User: What is the target here?

Model: It is salivary protein 15 Iper-1 from the tick Ixodes persulcatus, or possibly one domain of it. The site is a helix and its flanking loops, where hydrophobic patches lie among polar and charged side chains.

User: Here is the target sequence: ASTKESPAVNPSKGKDRIKFNFPRYVPNHHVFASNLLKLCTEYTPETQARNDGSQATYKPRINDLQVNFKNCTFLCKREFGNVTLNLPVDTPCGPNKQTCADKSKCVGHIPGC

And here is the starting minibinder, 63 residues long: SFLNGMSKKALRNLAEQIEELIDSEKEELREAIRAGDKKAVAEDERNLRQLEKNYFEVYRALQ

A model of the two together, with the target as the first chain:
Amino acid sequence: ASTKESPAVNPSKGKDRIKFNFPRYVPNHHVFASNLLKLCTEYTPETQARNDGSQATYKPRINDLQVNFKNCTFLCKREFGNVTLNLPVDTPCGPNKQTCADKSKCVGHIPGC
Amino acid sequence: SFLNGMSKKALRNLAEQIEELIDSEKEELREAIRAGDKKAVAEDERNLRQLEKNYFEVYRALQ
Repeated sequence: ASTKESPAVNPSKGKDRIKFNFPRYVPNHHVFASNLLKLCTEYTPETQARNDGSQATYKPRINDLQVNFKNCTFLCKREFGNVTLNLPVDTPCGPNKQTCADKSKCVGHIPGC
Repeated sequence: SFLNGMSKKALRNLAEQIEELIDSEKEELREAIRAGDKKAVAEDERNLRQLEKNYFEVYRALQ
């Protein structure tokens, strides 16, 4: 029987909250980010068909998802070159229920508005 | 399918990142509970269920 009192005091690793600079009309920031990560991870350029069974040597990260709500695109950073991908058509892109289904109506992020 | 054709390595990376988002959402939920903000609690609970559903899809693909 051990009598050693050990690290009961901590260290459940504290996790910092992940914060995004998405507009307020995006209601599910974590969910939205997860969906973009899925799209970025799934993207395979046709010229990159592989049978070697390895590597994504660069992993998309949450902080690498630069989103342009006015143009309805986001930057997917990949090792073999960045690619700009389209946001899903149901993505909010303005404070008055605009979505990316009609990009001509998109406002993007207007600070203070 | 959305996850069709992804390598196991890519799937593991995606699962790790979704897990980070889940942990962040759980912290937001704890703060909303502590503040007594019932609307924020309900929203965070819905968001957490969606994140966990996304995680489970990736987990299944890894099996």

How do they meet?

Model: Every structure and outcome here is computed, so each verdict on binding is a prediction from a modelled interface, not a measurement. The binder's first helix lays Leu14, Gln17 and Leu21 along the target helix, while its second helix reaches target Val31, Ser34, Asn35 and Lys38. Each mutant is compared with the working design, the best binder so far.

User: Real talk, are binder mutations Asn13→Gln, Gln17→Tyr and Glu43→Ser together bad news for binding?

Model: Yes, predicted binding suffers badly. Originally, binder Asn13 touches target Lys59, and binder Gln17 rests on target Leu37 and hydrogen-bonds to the backbone at Pro60 and Ile62. Binder Glu43 has no lasting partner. The mutant cannot be placed reliably. Tyrosine may be too bulky there, but its effect isn't isolated.

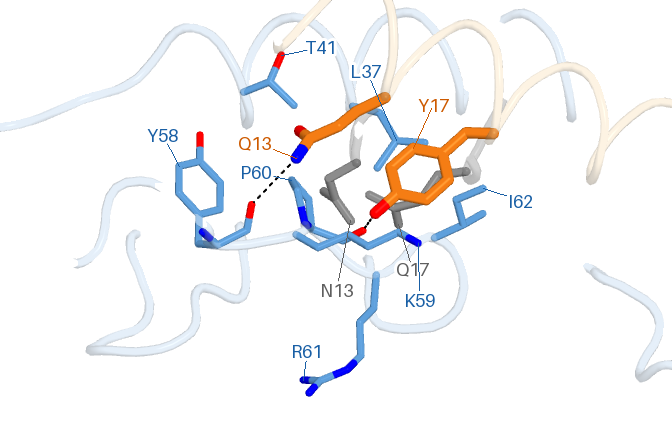
Gln17→Tyr and Asn13→Gln near target Leu37, Lys59, Pro60 and Ile62, with old side chains gray, new ones orange and target residues blue. Throughout, dashed lines are the polar contacts of just the one model drawn; the discussion ignores those that don't recur across predictions.

User: Choose one label for Phe2→Gln, Asn47→Ile and Gln50→Tyr: beneficial, detrimental or neutral.

Model: Strongly detrimental, by prediction. In the binder's opening loop, Phe2 lies against target Lys38 and Glu42, whereas glutamine only grazes the surface. On the second helix, Ile47 and Tyr50 keep the old contacts and Tyr50 adds a hydrogen bond to target Asn35, but binder Asn54 loses its bond to target Ser34. No single mutation can be blamed.

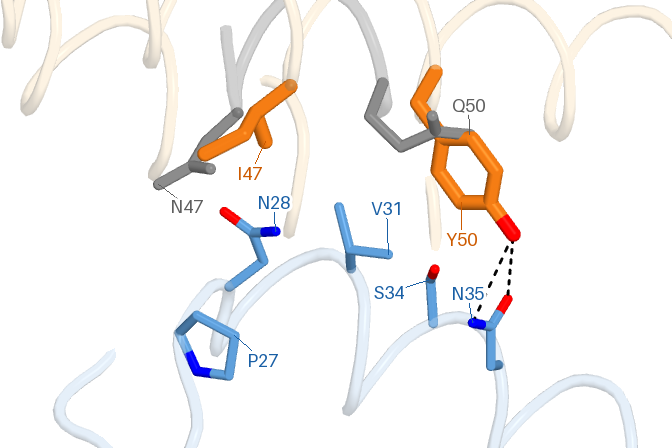
Asn47→Ile and Gln50→Tyr near target Asn28, Val31 and Asn35.

User: Briefly: Glu52→Arg plus Tyr59→Leu, and binding?

Model: Essentially no predicted effect. Neither second-helix position keeps contact with the target before or after, which probably explains it. The starting binder remains the working design.

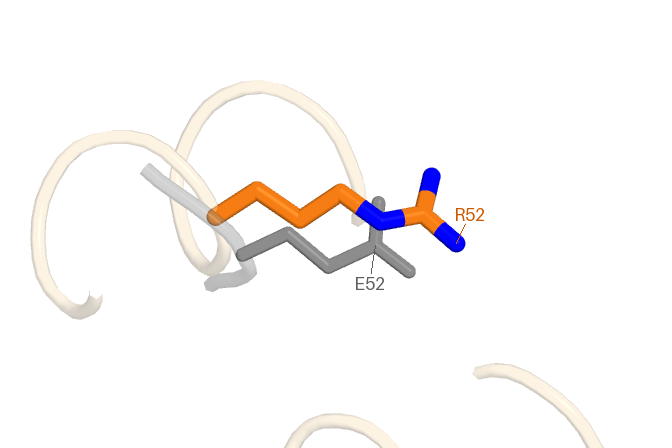
Glu52→Arg, with no target residue close enough to draw.

User: Is Asn13→Asp bad news for binding?

Model: Yes, predicted binding suffers slightly. Both side chains touch target Lys59, and the new negative charge forms no salt bridge with it. Binder Gln17 and Leu21 lose contacts with target Ile62, which may account for the dip.

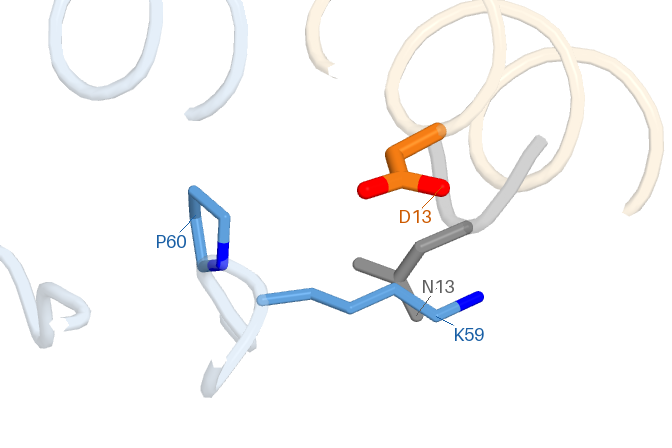
Asn13→Asp near target Lys59 and Pro60.

User: Is Asn47→Ser beneficial, detrimental or neutral?

Model: Beneficial, in the prediction. Binder Asn47 rests against target Asn28 and Val31, while serine hydrogen-bonds to Asn28. Its short hydroxyl side chain seems well placed for that amide. Ser47 joins the working design.

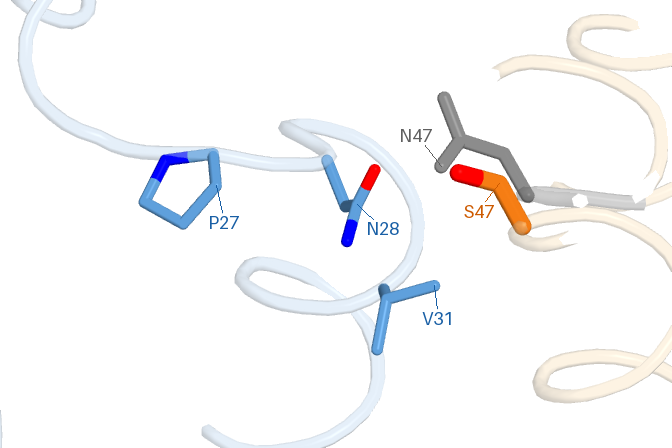
Asn47→Ser near target Pro27, Asn28 and Val31.

User: In brief, what do Leu14→Trp, Gln17→Val and Ser47→Gln do to binding?

Model: They are predicted to impair it severely. Beforehand, binder Leu14 sits against target Leu37, Lys38 and Thr41, while binder Gln17 and Ser47 bond to the target's Pro60 backbone and Asn28, respectively. Afterwards, no dependable arrangement emerges. Tryptophan could crowd the target helix and valine has no side-chain amide to bond with, but these are inferences.

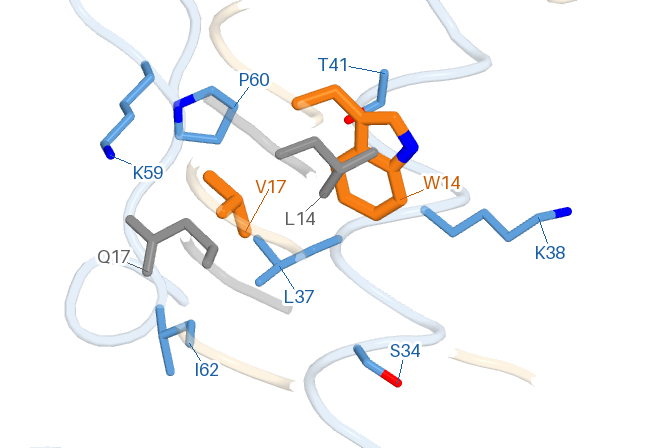
Leu14→Trp and Gln17→Val near target Leu37, Lys38, Thr41 and Pro60.

User: Real talk, are Asn13→Asp, Glu25→Gln and Gln50→Glu bad news?

Model: No, modestly good news: predicted binding rises slightly. Binder residue 13 leaves target Lys59 and just brushes Tyr58. Binder residue 25 still hydrogen-bonds to target His30, and residue 50 still touches target Val31, so the contacts don't explain the gain. All three carry forward, although Asp13 alone is slightly unfavorable in the starting binder.

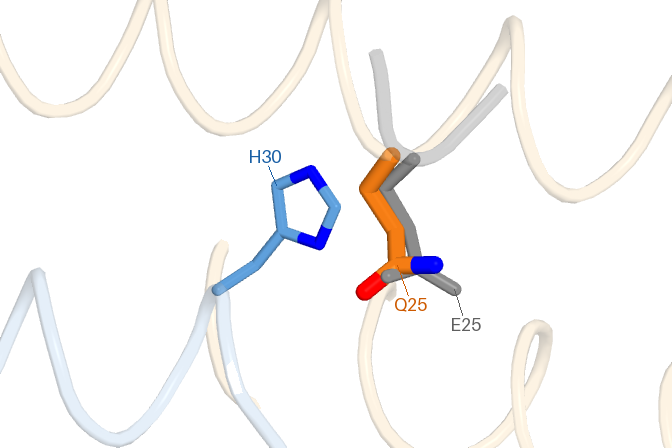
Glu25→Gln beside target His30.

User: Choose a label for Ala10→Asp: beneficial, detrimental or neutral.

Model: Neutral, as modelled. Early in the first helix, alanine hardly reaches target Thr41. Aspartate contacts it and forms a salt bridge with target Arg50. Losses elsewhere, including binder Leu14's contact with Thr41, may offset that. The working design stays as it is.

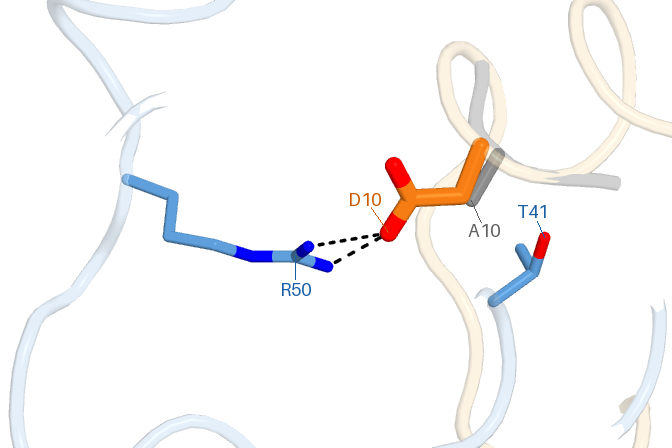
Ala10→Asp near target Thr41 and Arg50.

User: Briefly: Ala10→Asp with Leu14→Ile, and binding?

Model: The pair improves predicted binding. The binder shifts, with Ile14 keeping target Leu37 and Thr41 but giving up Lys38. Binder Asp10 now meets target Arg78 and bonds to the backbone of target Glu79, despite the two acids' like charges. Binder Gly5 and Met6 also reach Arg78. Since Asp10 alone is neutral, isoleucine's branched shape appears to matter, by itself or together with aspartate. Both are kept.

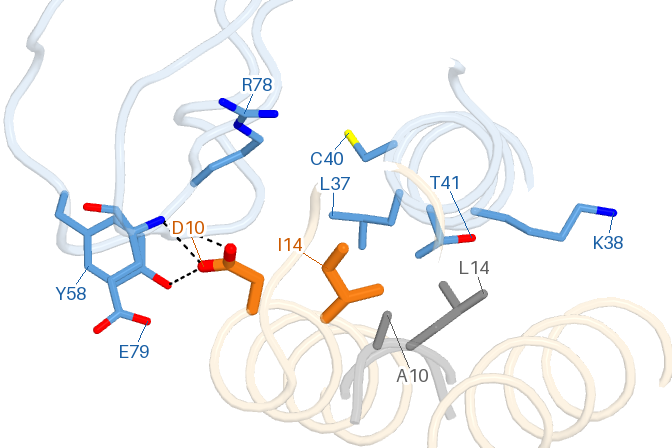
Leu14→Ile and Ala10→Asp near target Leu37, Thr41, Arg78 and Glu79.

User: Is the reversal Glu50→Gln bad news for binding?

Model: No, the prediction is neutral news. Both similarly shaped side chains lean on target Val31, suggesting that charge matters little here. Glu50 stays.

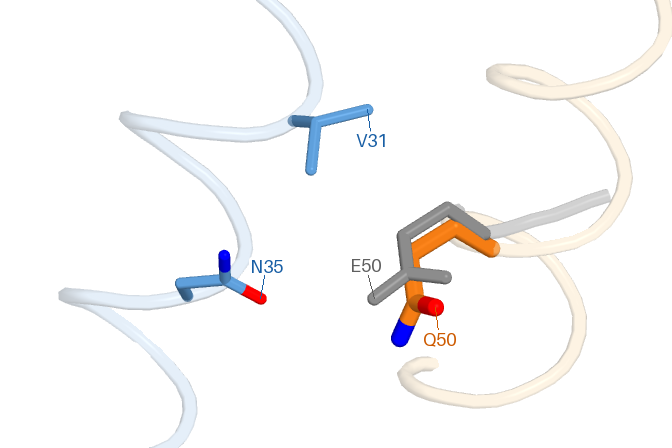
Glu50→Gln near target Val31 and Asn35.

User: Which label fits Ser47→Asn: beneficial, detrimental or neutral?

Model: Neutral, by prediction. This time asparagine hydrogen-bonds to target Asn28, as serine does, and also touches Val31. The starting binder's asparagine lacks that bond, so the bond may matter more than which residue supplies it. Ser47 stays.

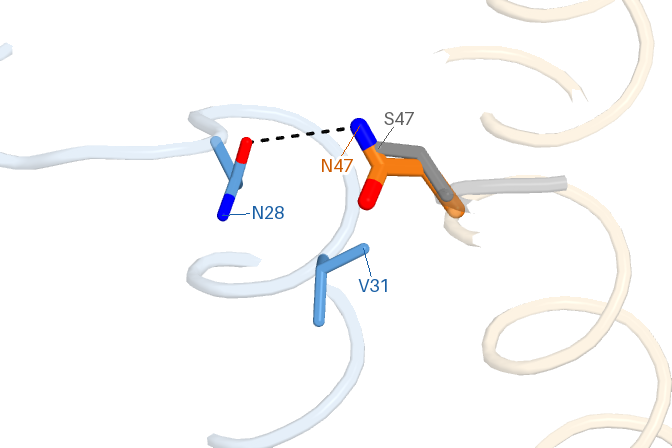
Ser47→Asn near target Asn28 and Val31.

User: Briefly, how do Asp10→Ala, Gln17→Leu and Glu27→Asp affect binding?

Model: They impair it, as modelled. Binder Ala10 loses aspartate's hold on target Arg78 and Glu79. Binder Leu17 retains glutamine's contacts with target Leu37, Pro60 and Ile62 and adds Arg61, while the shortened residue 27 moves from target Arg17 to Gly14. A looser grip on the target's loops is a plausible cause, but the mutations can't be separated.

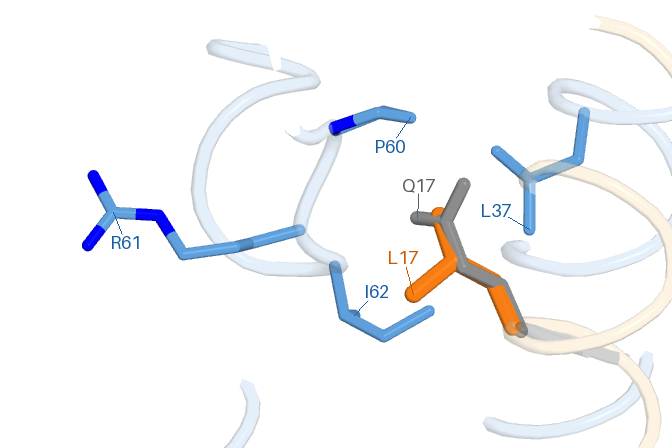
Gln17→Leu near target Leu37, Pro60, Arg61 and Ile62.

User: Real talk, is Ile14→Phe with Asn54→Ser bad news?

Model: Yes, predicted binding suffers. Binder Phe14 keeps target Leu37 but trades Thr41 for Lys38, and the binder shifts, its opening loop losing contacts with target Arg78. Binder Asn54 hydrogen-bonds to target Ser34 and Asn35, whereas serine, perhaps too short, holds on to nothing. Either mutation could be responsible.

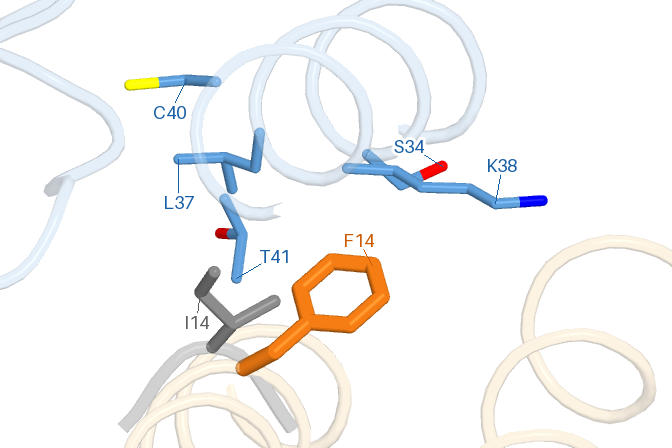
Ile14→Phe near target Leu37, Lys38 and Thr41.

User: One label for Lys9→Arg: beneficial, detrimental or neutral?

Model: Neutral is the prediction. On the first helix, lysine skims target Tyr58 and Glu79, and arginine only skims target Ser54 to Ala56 and Glu79. Keeping the charge at such a peripheral position probably changes little. Lys9 stays.

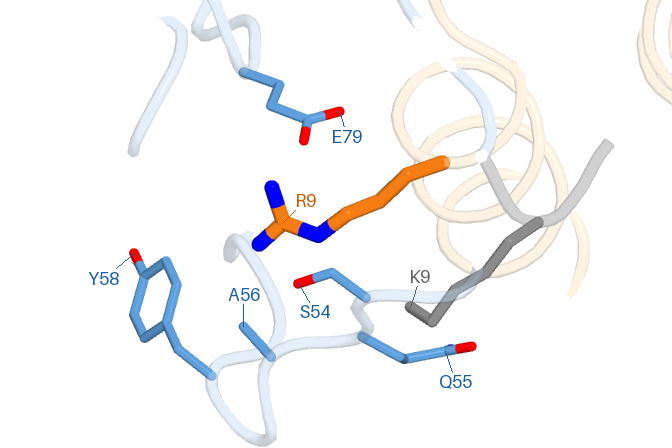
Lys9→Arg near target Ser54, Gln55, Tyr58 and Glu79.

User: Briefly: Gln17→Asn plus Glu27→Asp, and binding?

Model: They impair predicted binding. Binder Asn17 gains hydrogen bonds to the target backbone at Pro60, Arg61 and Asn63, and binder Asp27 leaves target Arg17 for a salt bridge with Lys15. However, binder Leu21 loses target Ile62, and binder Ser24 loses its bond to target Ile18's backbone. The shorter side chains may win new partners at the expense of the central fit.

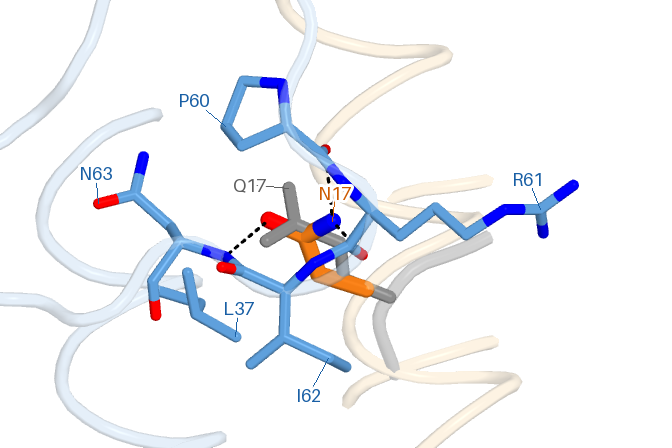
Gln17→Asn near target Leu37, Pro60, Arg61, Ile62 and Asn63.

User: Is Met6→Ala bad news for binding?

Model: No, predicted binding is about the same. From the binder's opening loop, methionine spans target Cys40, Thr41 and Arg78, while alanine reaches only Thr41. The binder resettles, and its Leu3 and Ser7 find new contacts that may compensate. Met6 stays.

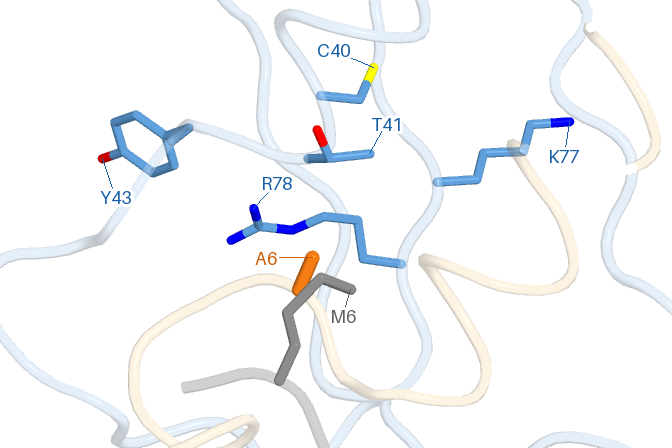
Met6→Ala near target Cys40, Thr41 and Arg78.

User: Choose one label for Asn4→His with Leu51→Tyr: beneficial, detrimental or neutral.

Model: Detrimental, with a large predicted drop. In the working design, Asn4 bonds to the backbone of target Thr41, and Leu51 nestles against target His30 and Val31. The mutant has no trustworthy placement. Tyrosine might overfill leucine's space, though histidine could also contribute.

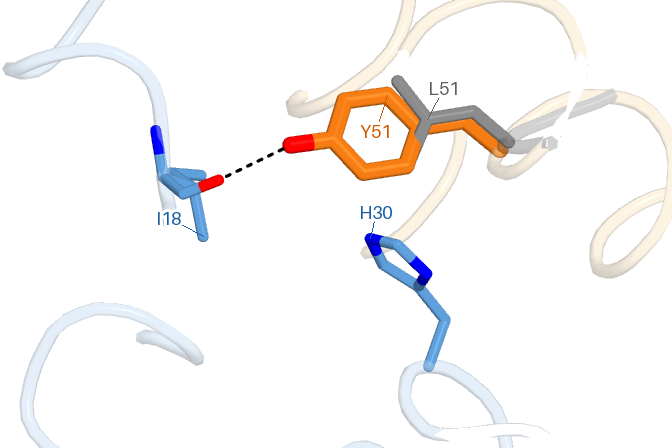
Leu51→Tyr near target Ile18 and His30, with the old binder laid onto the new pose.

User: In short, what does Ser24→Asp do to binding?

Model: It has essentially no predicted effect. On the first helix, both residues hydrogen-bond to target His30 and the backbone of Ile18. Aspartate adds a salt bridge with target Arg17, but binder Glu28 and Glu31 lose packing against that arginine, so the acids may be competing for it. Ser24 stays.

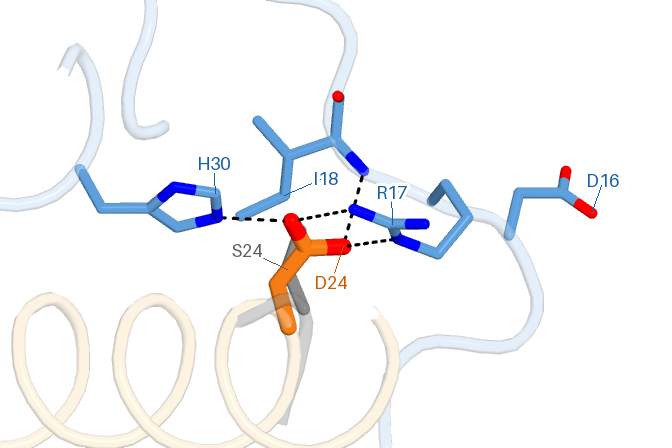
Ser24→Asp near target Arg17, Ile18 and His30.

User: Which design comes out best overall?

Model: The working design carrying Ala10→Asp, Asn13→Asp, Leu14→Ile, Glu25→Gln, Asn47→Ser and Gln50→Glu. It is predicted to bind far better than the start, with a confidently modelled interface. Its sequence is: SFLNGMSKKDLRDIAEQIEELIDSQKEELREAIRAGDKKAVAEDERSLRELEKNYFEVYRALQ

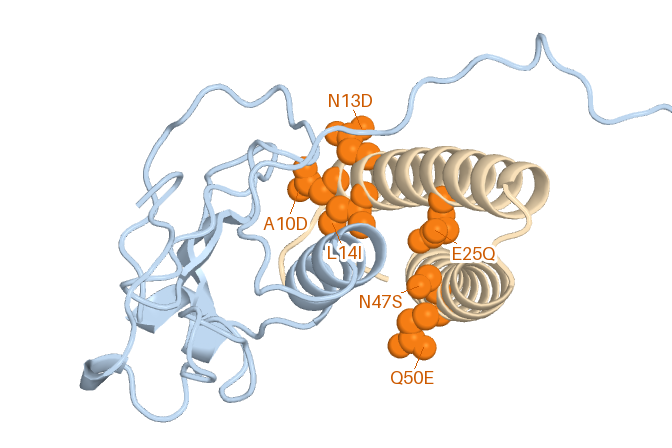
The whole final complex, with the target pale blue, the binder pale orange and side chains that differ from the start as orange spheres.

User: So what does this target want from a binder?

Model: The predictions favor a core of medium-sized aliphatic side chains: binder Ile14 on target Leu37 and Thr41, binder Leu21 among target Phe20, His30, Ala33, Ser34 and Ile62, and binder Leu51 on target His30 and Val31. Glutamine suits binder position 17, between target Leu37, Pro60 and Ile62.

Around that core, they favor hydrogen-bonding side chains: binder Ser24 for target Ile18 and His30, binder Ser47 for target Asn28, and binder Asn54 for target Ser34 and Asn35. Binder glutamates 27, 28 and 31 surround target Arg17 at one end. At the other, binder Asp10, when paired with Ile14, meets target Arg78 and Glu79.

They disfavor mutants that put aromatic bulk at binder position 14 or 51, replace Gln17, or shorten Glu27 or Asn54, though each warning rests on combined mutations. Extra salt bridges alone bring no predicted gain, so a new contact is best weighed against those it displaces.